Designing an antibody against a bacterial alanine--tRNA ligase

Alanine--tRNA ligase is the enzyme that attaches alanine to its tRNA, and the target here was a stretch of a bacterial version. The site combined a glycine-rich strand and its adjoining loop with neighboring helices rich in charged side chains.

The target sequence: MAQNLRQLLNVPVEKVTETVEKLLDEKRGLEKEIQEMRKQNAGANAGSLLEEAELIGDVHVLARQVEVQSMDEFRSMADSLRKQLNNGVAWLSAEIDGKSSLLCVVSDPLLERGLKAGELVNAVASLAEGKGGGKPHMAQAGIKAPQLLPQALNQAPDLLRQKLGL

The starting antibody Fv: VH: EVQLVESGGGLVQPGGSLRLSCAASGFTFSKYWMSWVRQAPGKGLEWVSLIYNGGGGTYYADSVKGRFTISRDNSKNTLYLQMNSLRAEDTAVYYCARIGITYPPGDSPVWGQGTLVTVSS VL: DIQMTQSPSSLSASVGDRVTITCQASQDIFFFLNWYQQKPGKAPKLLIYDSSKLHTGVPSRFSGSGSGTDFTFTISSLQPEDIATYYCQQEFRGLWTFGQGTKVEIK

The two are predicted to dock like this:
């Protein structure tokens, strides 16, 4: 058995363990590199989503389902979108590992005007039997009735209009 | 410079009351949610209470609910914690904390240096 | 209440060692988790926010990972100044909750 590993790895038997550890470290490094590239692509996709934003009063509004493969990718897209929204709110929905969730981001000017991501995410999530939490600028909700989520997202602009008193 | 300064700690008997204050400076106090966190001597950090920036929403740890009241006066840039029916297990350093919004570069959490509350017979 | 279970409660390691601390949430908190460092007699200092983002001015030897319920904090090469107690803390739902802390010492 050790001779098969020695031949496969092309190292002396006493170096087999060290070589396997190095290969495992290299594998982890490559996986991290791939995840960083996916996070960068998620940021570029956020820019394309901005073209779909609507204007409600002086506020840019976006409510869309997105395709992401990990929570890190989802957050990267949300962070990028929030930075590119100069005066806006976005709701994003995604399915990751079979679980549906809704994420809401609020730009800095709207935080100063009293909007809160947690209240906004729950206003939409409650229409799909969801509940969530988070920070003032970014909040997330788990969704229990994902079949209702498209309709809930369609209502998000009207819910925001109501919160703005328009 | 962003600063939070706690005061009002001291020695009190069980069943007594204290009011803690936290003076805020160097930032727009009314923009931020605020919190109290305590640490018993030699023990870990325990969250106590949170208040929204407008004062309309408050939250309490179960261990203090009904005995402690968080409040704020945005015109005075001051956060308060009214502590009633104090128990020995309330003995701790009490920290005032600003809750972060968009962490770097701007709106990170800020902590005070704490004020000691000792509840002892 | 969201409970945060931190492991180990203490550890000793040599300068240059890799140190790993884990934190488990009692329910899904997505990525709303921070890591704090506290030295004796001082207020806690934020190191990592949103599970994996390095706070301003924090050395790159510190890192965090995870989402959902399982989170990991790592010091890639322990330094003498890293002697402290480390806490995880959730920011997901109205009540902040801290782990019980991990005391890190040098051998």

All structures and binding effects described here were computed, and none should be taken as an experimental result. Antibody residues carry H: for the heavy chain or L: for the light, numbered sequentially along each chain, while target residues have no prefix. Each step was compared with the parent sequence, the best design up to that point.

The first step was L:F32S/L:D50P/L:F92L. L:F32 had rested against G134, K135 and M138 through Q140, while L:F92 covered G132 and G133 and hydrogen-bonded to G134, backbone to backbone. L:D50 had a backbone hydrogen bond with R75 and a salt bridge to K135. When it came to these substitutions, predicted binding got far worse. No reliable pose emerged, perhaps because aromatic surface and a complementary charge vanished together.

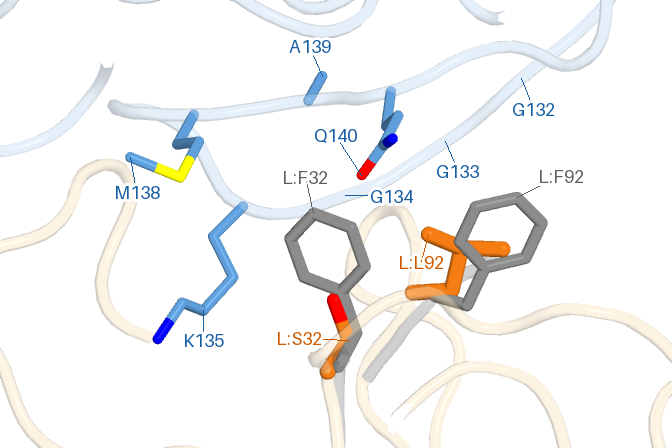
L:F32S and L:F92L laid onto the parent's pose near target G132–K135 and M138–Q140, with old side chains gray, new ones orange and target residues blue. Each close-up shows one of several predicted models, with close polar atoms joined by dashes; the text counts only contacts that most of the models share.

Next came L:Y49F/L:E91T. Framework residue L:Y49 had no persistent target contact, and L:E91 only grazed G134 and K135. With the pair in place, modeled binding was far weaker than for the parent sequence. The complex could not be placed with confidence. Such faint contacts hardly explained that, although an acid near K135 may have mattered more than it looked.

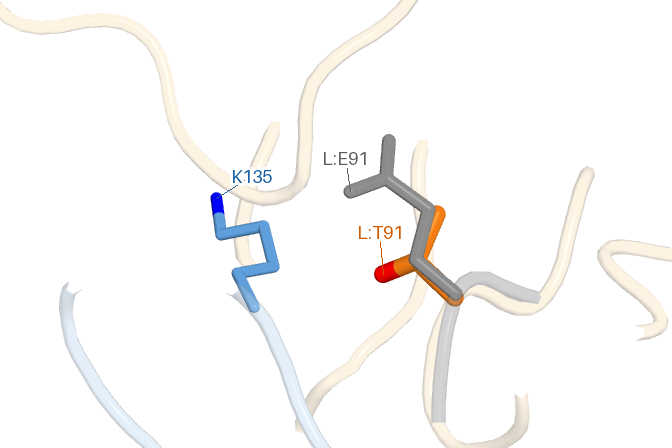
L:E91T laid onto the parent's pose beside target K135.

The third step tried H:G100L/H:I101S/L:D50N. H:G100 made no lasting contact, H:I101 leaned on P136 with a backbone hydrogen bond to H137, and L:D50 linked R75 and K135. Once modeled, the combination appeared to impair binding severely. No dependable pose remained. Crowding in CDR-H3, lost hydrophobic packing or the missing negative charge could each have been responsible.

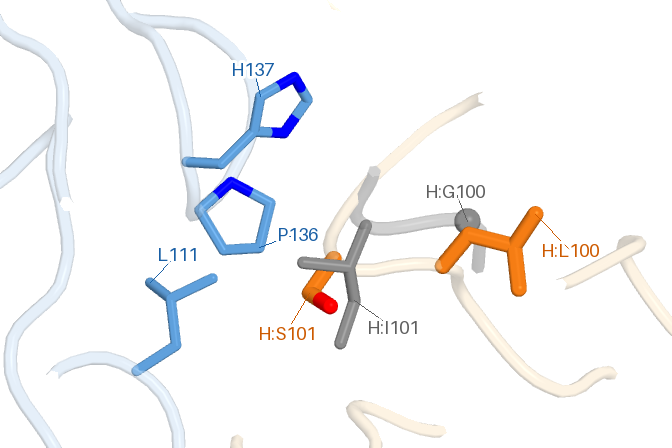
H:I101S and H:G100L near target L111, P136 and H137.

In H:G54K/L:S52N/L:G94D, neither glycine had been in steady contact with the target, while L:S52 hydrogen-bonded to R75. Per the model, these substitutions probably enhanced recognition, and the variant became the parent sequence. L:N52 kept the R75 bond, and the new charges found no stable partners. Elsewhere, L:R93 gained a hydrogen bond to the G132 backbone, while L:K53 and L:S67 stopped packing against R75 and M71, respectively. The contacts offered no clear cause for the gain.

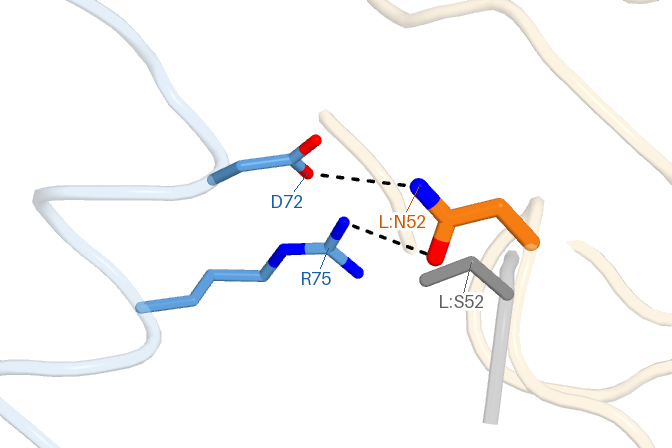
L:S52N beside target D72 and R75.

Step five was H:I101V/L:F32T/L:F92I. H:I101 had touched P136, and the two phenylalanines lay along the strand around G134. This time predicted binding got worse. The pose shifted, H:V101 lost touch with the target, and L:T32 reached only G134. L:I92 kept the backbone bond but no longer covered G132, and the hydrogen bonds from L:D50 and L:N52 to R75 disappeared. Glycines leave a strand's backbone exposed, and flat rings probably covered it better than these smaller, branched side chains.

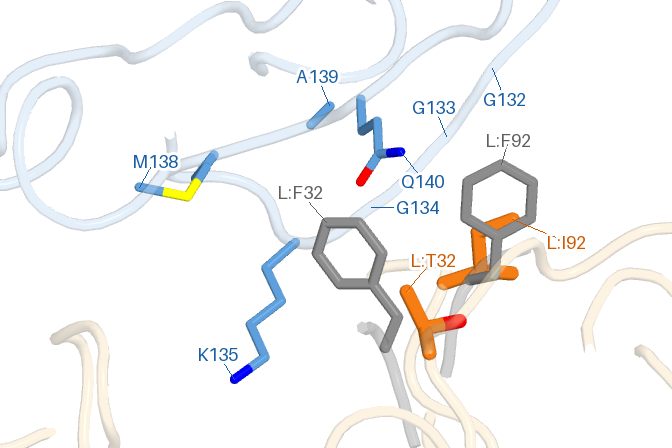
L:F32T and L:F92I along target G132–K135 and M138–Q140.

Then came L:F32R/L:Y49F/L:D50E, replacing the ring spanning G134 to Q140, a tyrosine that brushed K135, and the aspartate paired with K135. With these in place, computed binding was weaker than for the parent sequence. L:R32 packed against K135 and hydrogen-bonded to Q140 and the M138 backbone, but gave up G134 and A139. L:E50 formed its salt bridge with R75 instead of K135. The new polar bonds apparently did not repay the lost ring and the original charge pairing.

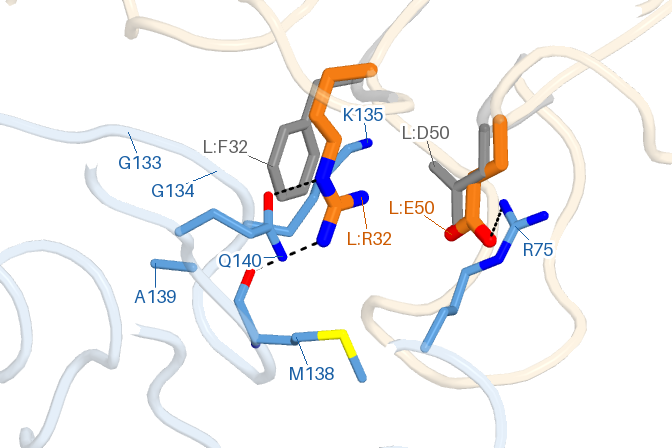
L:F32R and L:D50E with target R75, G133–K135 and M138–Q140.

The seventh step combined H:K31R/L:F30R/L:E91L. In the parent sequence, H:K31 just skimmed E112, L:F30 sat on Q140 and A141, and L:E91 packed against K135 and formed a salt bridge with it. The modeled substitutions appeared to impair binding drastically, leaving no trustworthy pose. As in the second step, the acid beside K135 had gone, a plausible common cause, though swapping the L:F30 ring for a charge might also have hurt.

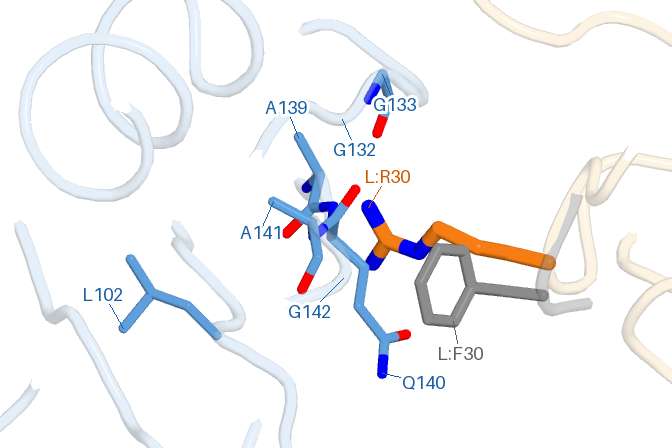
L:F30R laid onto the parent's pose near target G132, G133 and A139–G142.

L:F30W/L:Y49V changed the ring on Q140 and A141, along with the tyrosine at the fringe of K135. According to the model, this probably impaired recognition. Yet L:W30 kept the old contacts and added M71, K99, S101 and G142, while L:V49 still grazed K135. The contacts did not explain the loss, and a larger footprint was evidently no guarantee of a better prediction.

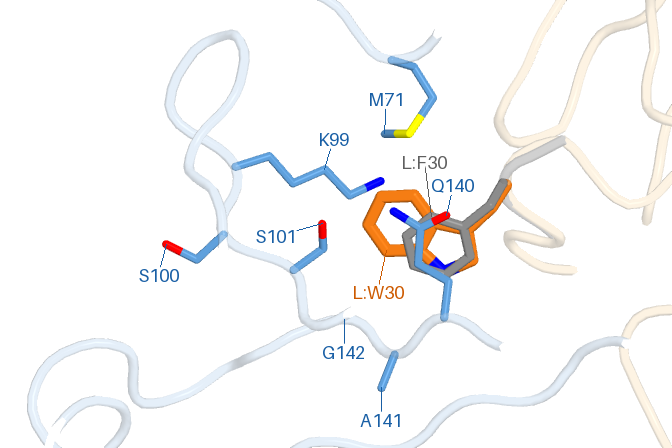
L:F30W among target M71, K99–S101 and Q140–G142.

Step nine, L:Y49T/L:R93K, revisited that tyrosine and altered an arginine that hydrogen-bonded to the G132 backbone and packed against the like-charged K131. Here predicted binding stayed about where it was, and the parent sequence was retained. L:T49 still brushed K135. L:K93 lost the packing but preserved both the hydrogen bond and the nearby positive charge, so the chemistry had probably changed too little to matter.

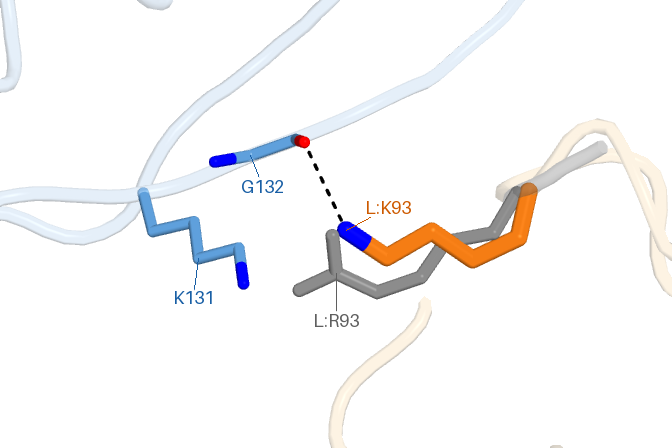
L:R93K next to target K131 and G132.

The following step was H:P105V/L:F32L/L:D50I. H:P105 had no regular target contact, whereas L:F32 covered the strand and L:D50 engaged R75 and K135. With these substitutions in place, modeled binding was much weaker than for the parent sequence, and no convincing pose was found. Isoleucine could not have neutralized the basic residues, leucine lacked the ring's flat face, and losing proline might have loosened CDR-H3.

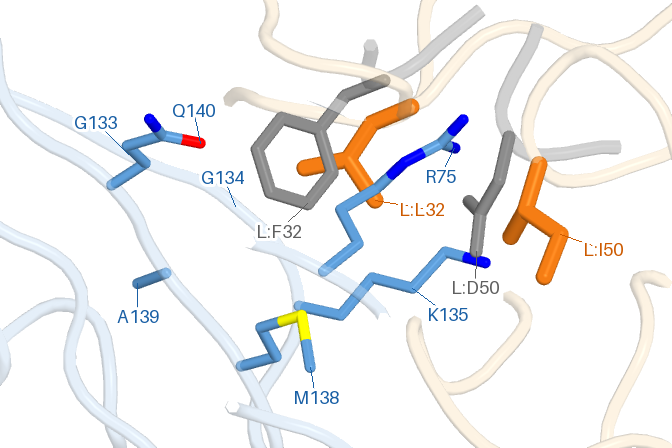
L:F32L and L:D50I laid onto the parent's pose near target R75, G133–K135 and M138–Q140.

H:Y52F/H:N53K/H:T102D altered three residues that had no consistent hold on the target in the parent sequence. When modeled, they appeared to enhance binding, and all were carried forward. In a shifted pose, H:F52 packed against L111 and P136, H:K53 formed a salt bridge with D108, and H:D102 formed salt bridges with R82 and K83 despite lying near D79. H:K53, H:K54 and H:G56 also made backbone hydrogen bonds with E112. Matching the helices' charges and covering a hydrophobic patch likely outweighed the lost packing of H:I101 on P136 and L:F31 on M71.

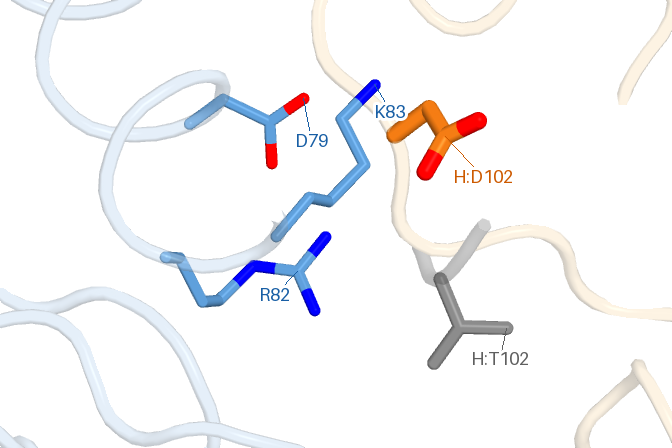
H:T102D near target D79, R82 and K83, with the old binder laid onto the new pose.

Step twelve was H:Y59N/H:D102N. The tyrosine had lain against K116, and the aspartate had paired with R82 and K83. Per the model, recognition was probably badly impaired. H:N59 lost the target, and H:N102 managed only a hydrogen bond to R82. As the pose moved, H:F52 left L111 and P136, and H:K53 no longer packed against D108. Either substitution might have unseated the heavy chain.

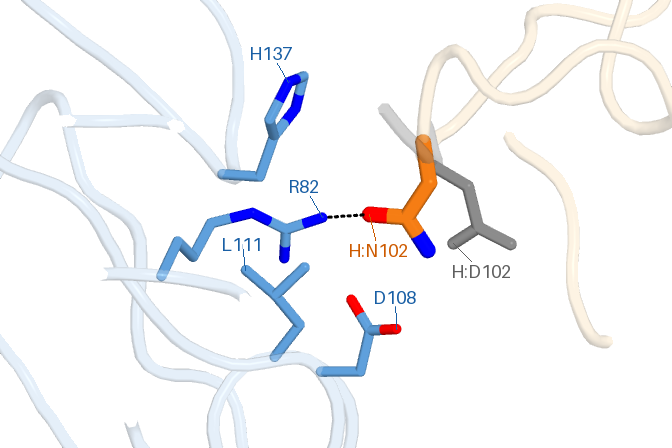
H:D102N near target R82, D108, L111 and H137, with the old binder laid onto the new pose.

In L:K53R/L:R93N, the lysine had been packing against D72, and the arginine by now only skimmed G132 and G134. With this pair, predicted binding got better, giving a new parent sequence. L:R53 formed a salt bridge with D79, although it sat close to R75, and L:N93 grazed G134. L:F32 regained M138 and A139, and L:D50 recovered its backbone bond with R75, while H:I101 and H:Y103 lost hydrogen bonds to H137 and D72, respectively. Arginine's reach and one less positive charge near K131 may both have helped seat the light chain.

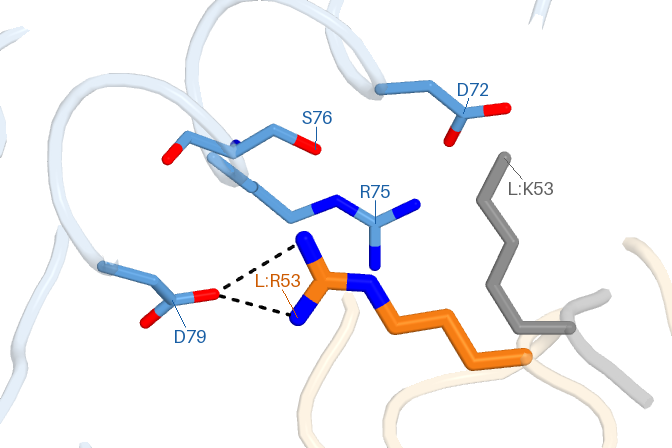
L:K53R among target D72, R75, S76 and D79, with the old binder laid onto the new pose.

L:F32H/L:D94H replaced the ring on the strand and an aspartate that had by then formed a salt bridge with K116. With both histidines in place, computed binding was weaker than for the parent sequence. L:H32 touched only G134, L:H94 merely brushed K116 and P136, and L:F30 slipped off Q140 and A141. A smaller, more polar ring and a lost charge pair were both plausible causes.

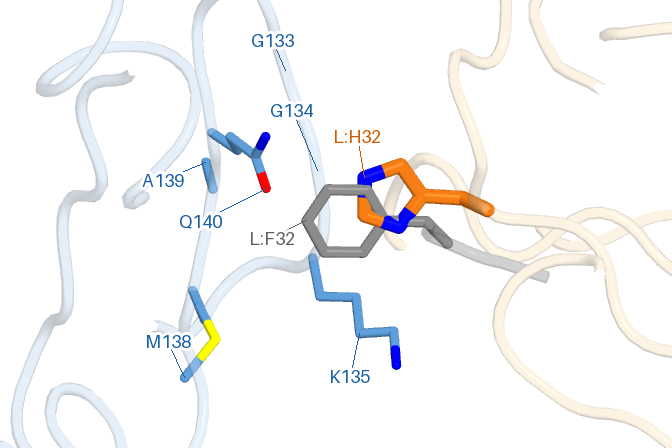
L:F32H against target G133–K135 and M138–Q140.

The best design overall came from step thirteen and carried H:Y52F/H:N53K/H:G54K/H:T102D and L:S52N/L:K53R/L:R93N/L:G94D. Its interface was modeled with confidence, and its predicted binding was far better than the starting antibody's.

Its sequence: VH: EVQLVESGGGLVQPGGSLRLSCAASGFTFSKYWMSWVRQAPGKGLEWVSLIFKKGGGTYYADSVKGRFTISRDNSKNTLYLQMNSLRAEDTAVYYCARIGIDYPPGDSPVWGQGTLVTVSS VL: DIQMTQSPSSLSASVGDRVTITCQASQDIFFFLNWYQQKPGKAPKLLIYDSNRLHTGVPSRFSGSGSGTDFTFTISSLQPEDIATYYCQQEFNDLWTFGQGTKVEIK

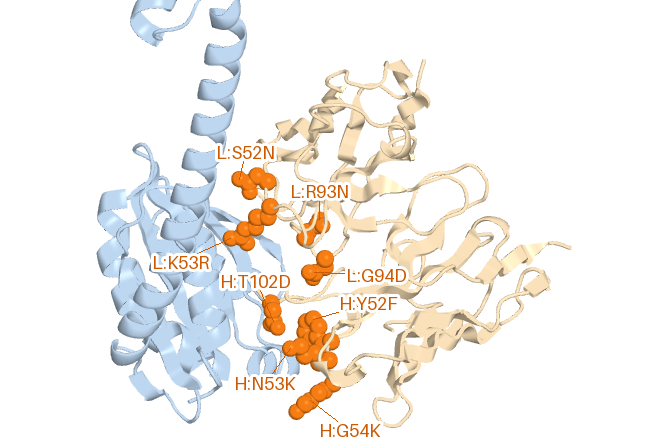
The whole final complex, with the target pale blue, the binder pale orange and side chains that differ from the start shown as orange spheres.

Because substitutions always came in groups, the lessons for single positions remained inferences. The predictions favored phenylalanines at L:F30, L:F32 and L:F92 over the strand from G132 to G142, with L:F31 reaching M71 and R75. They also favored aromatic cover for L111 and P136 from H:W33 and H:F52, with H:Y59 and L:W96 adding to the packing on P136.

Around those rings, the models preferred matched charges: acids at L:D50 and L:E91 by K135 and at L:D94 by K116, and bases at H:K53 by D108 and L:R53 by D79. Hydrogen bonds from CDR-H2 to E112, and from L:N52 to D72 and R75, completed the interface. H:D102 looked worth keeping, though its salt bridges were not steady in the final model, and L:Y49 and L:R93 seemed open to some change. The predictions argued against replacing L:F32, removing the acids near K135, or enlarging a side chain merely to touch more of the target.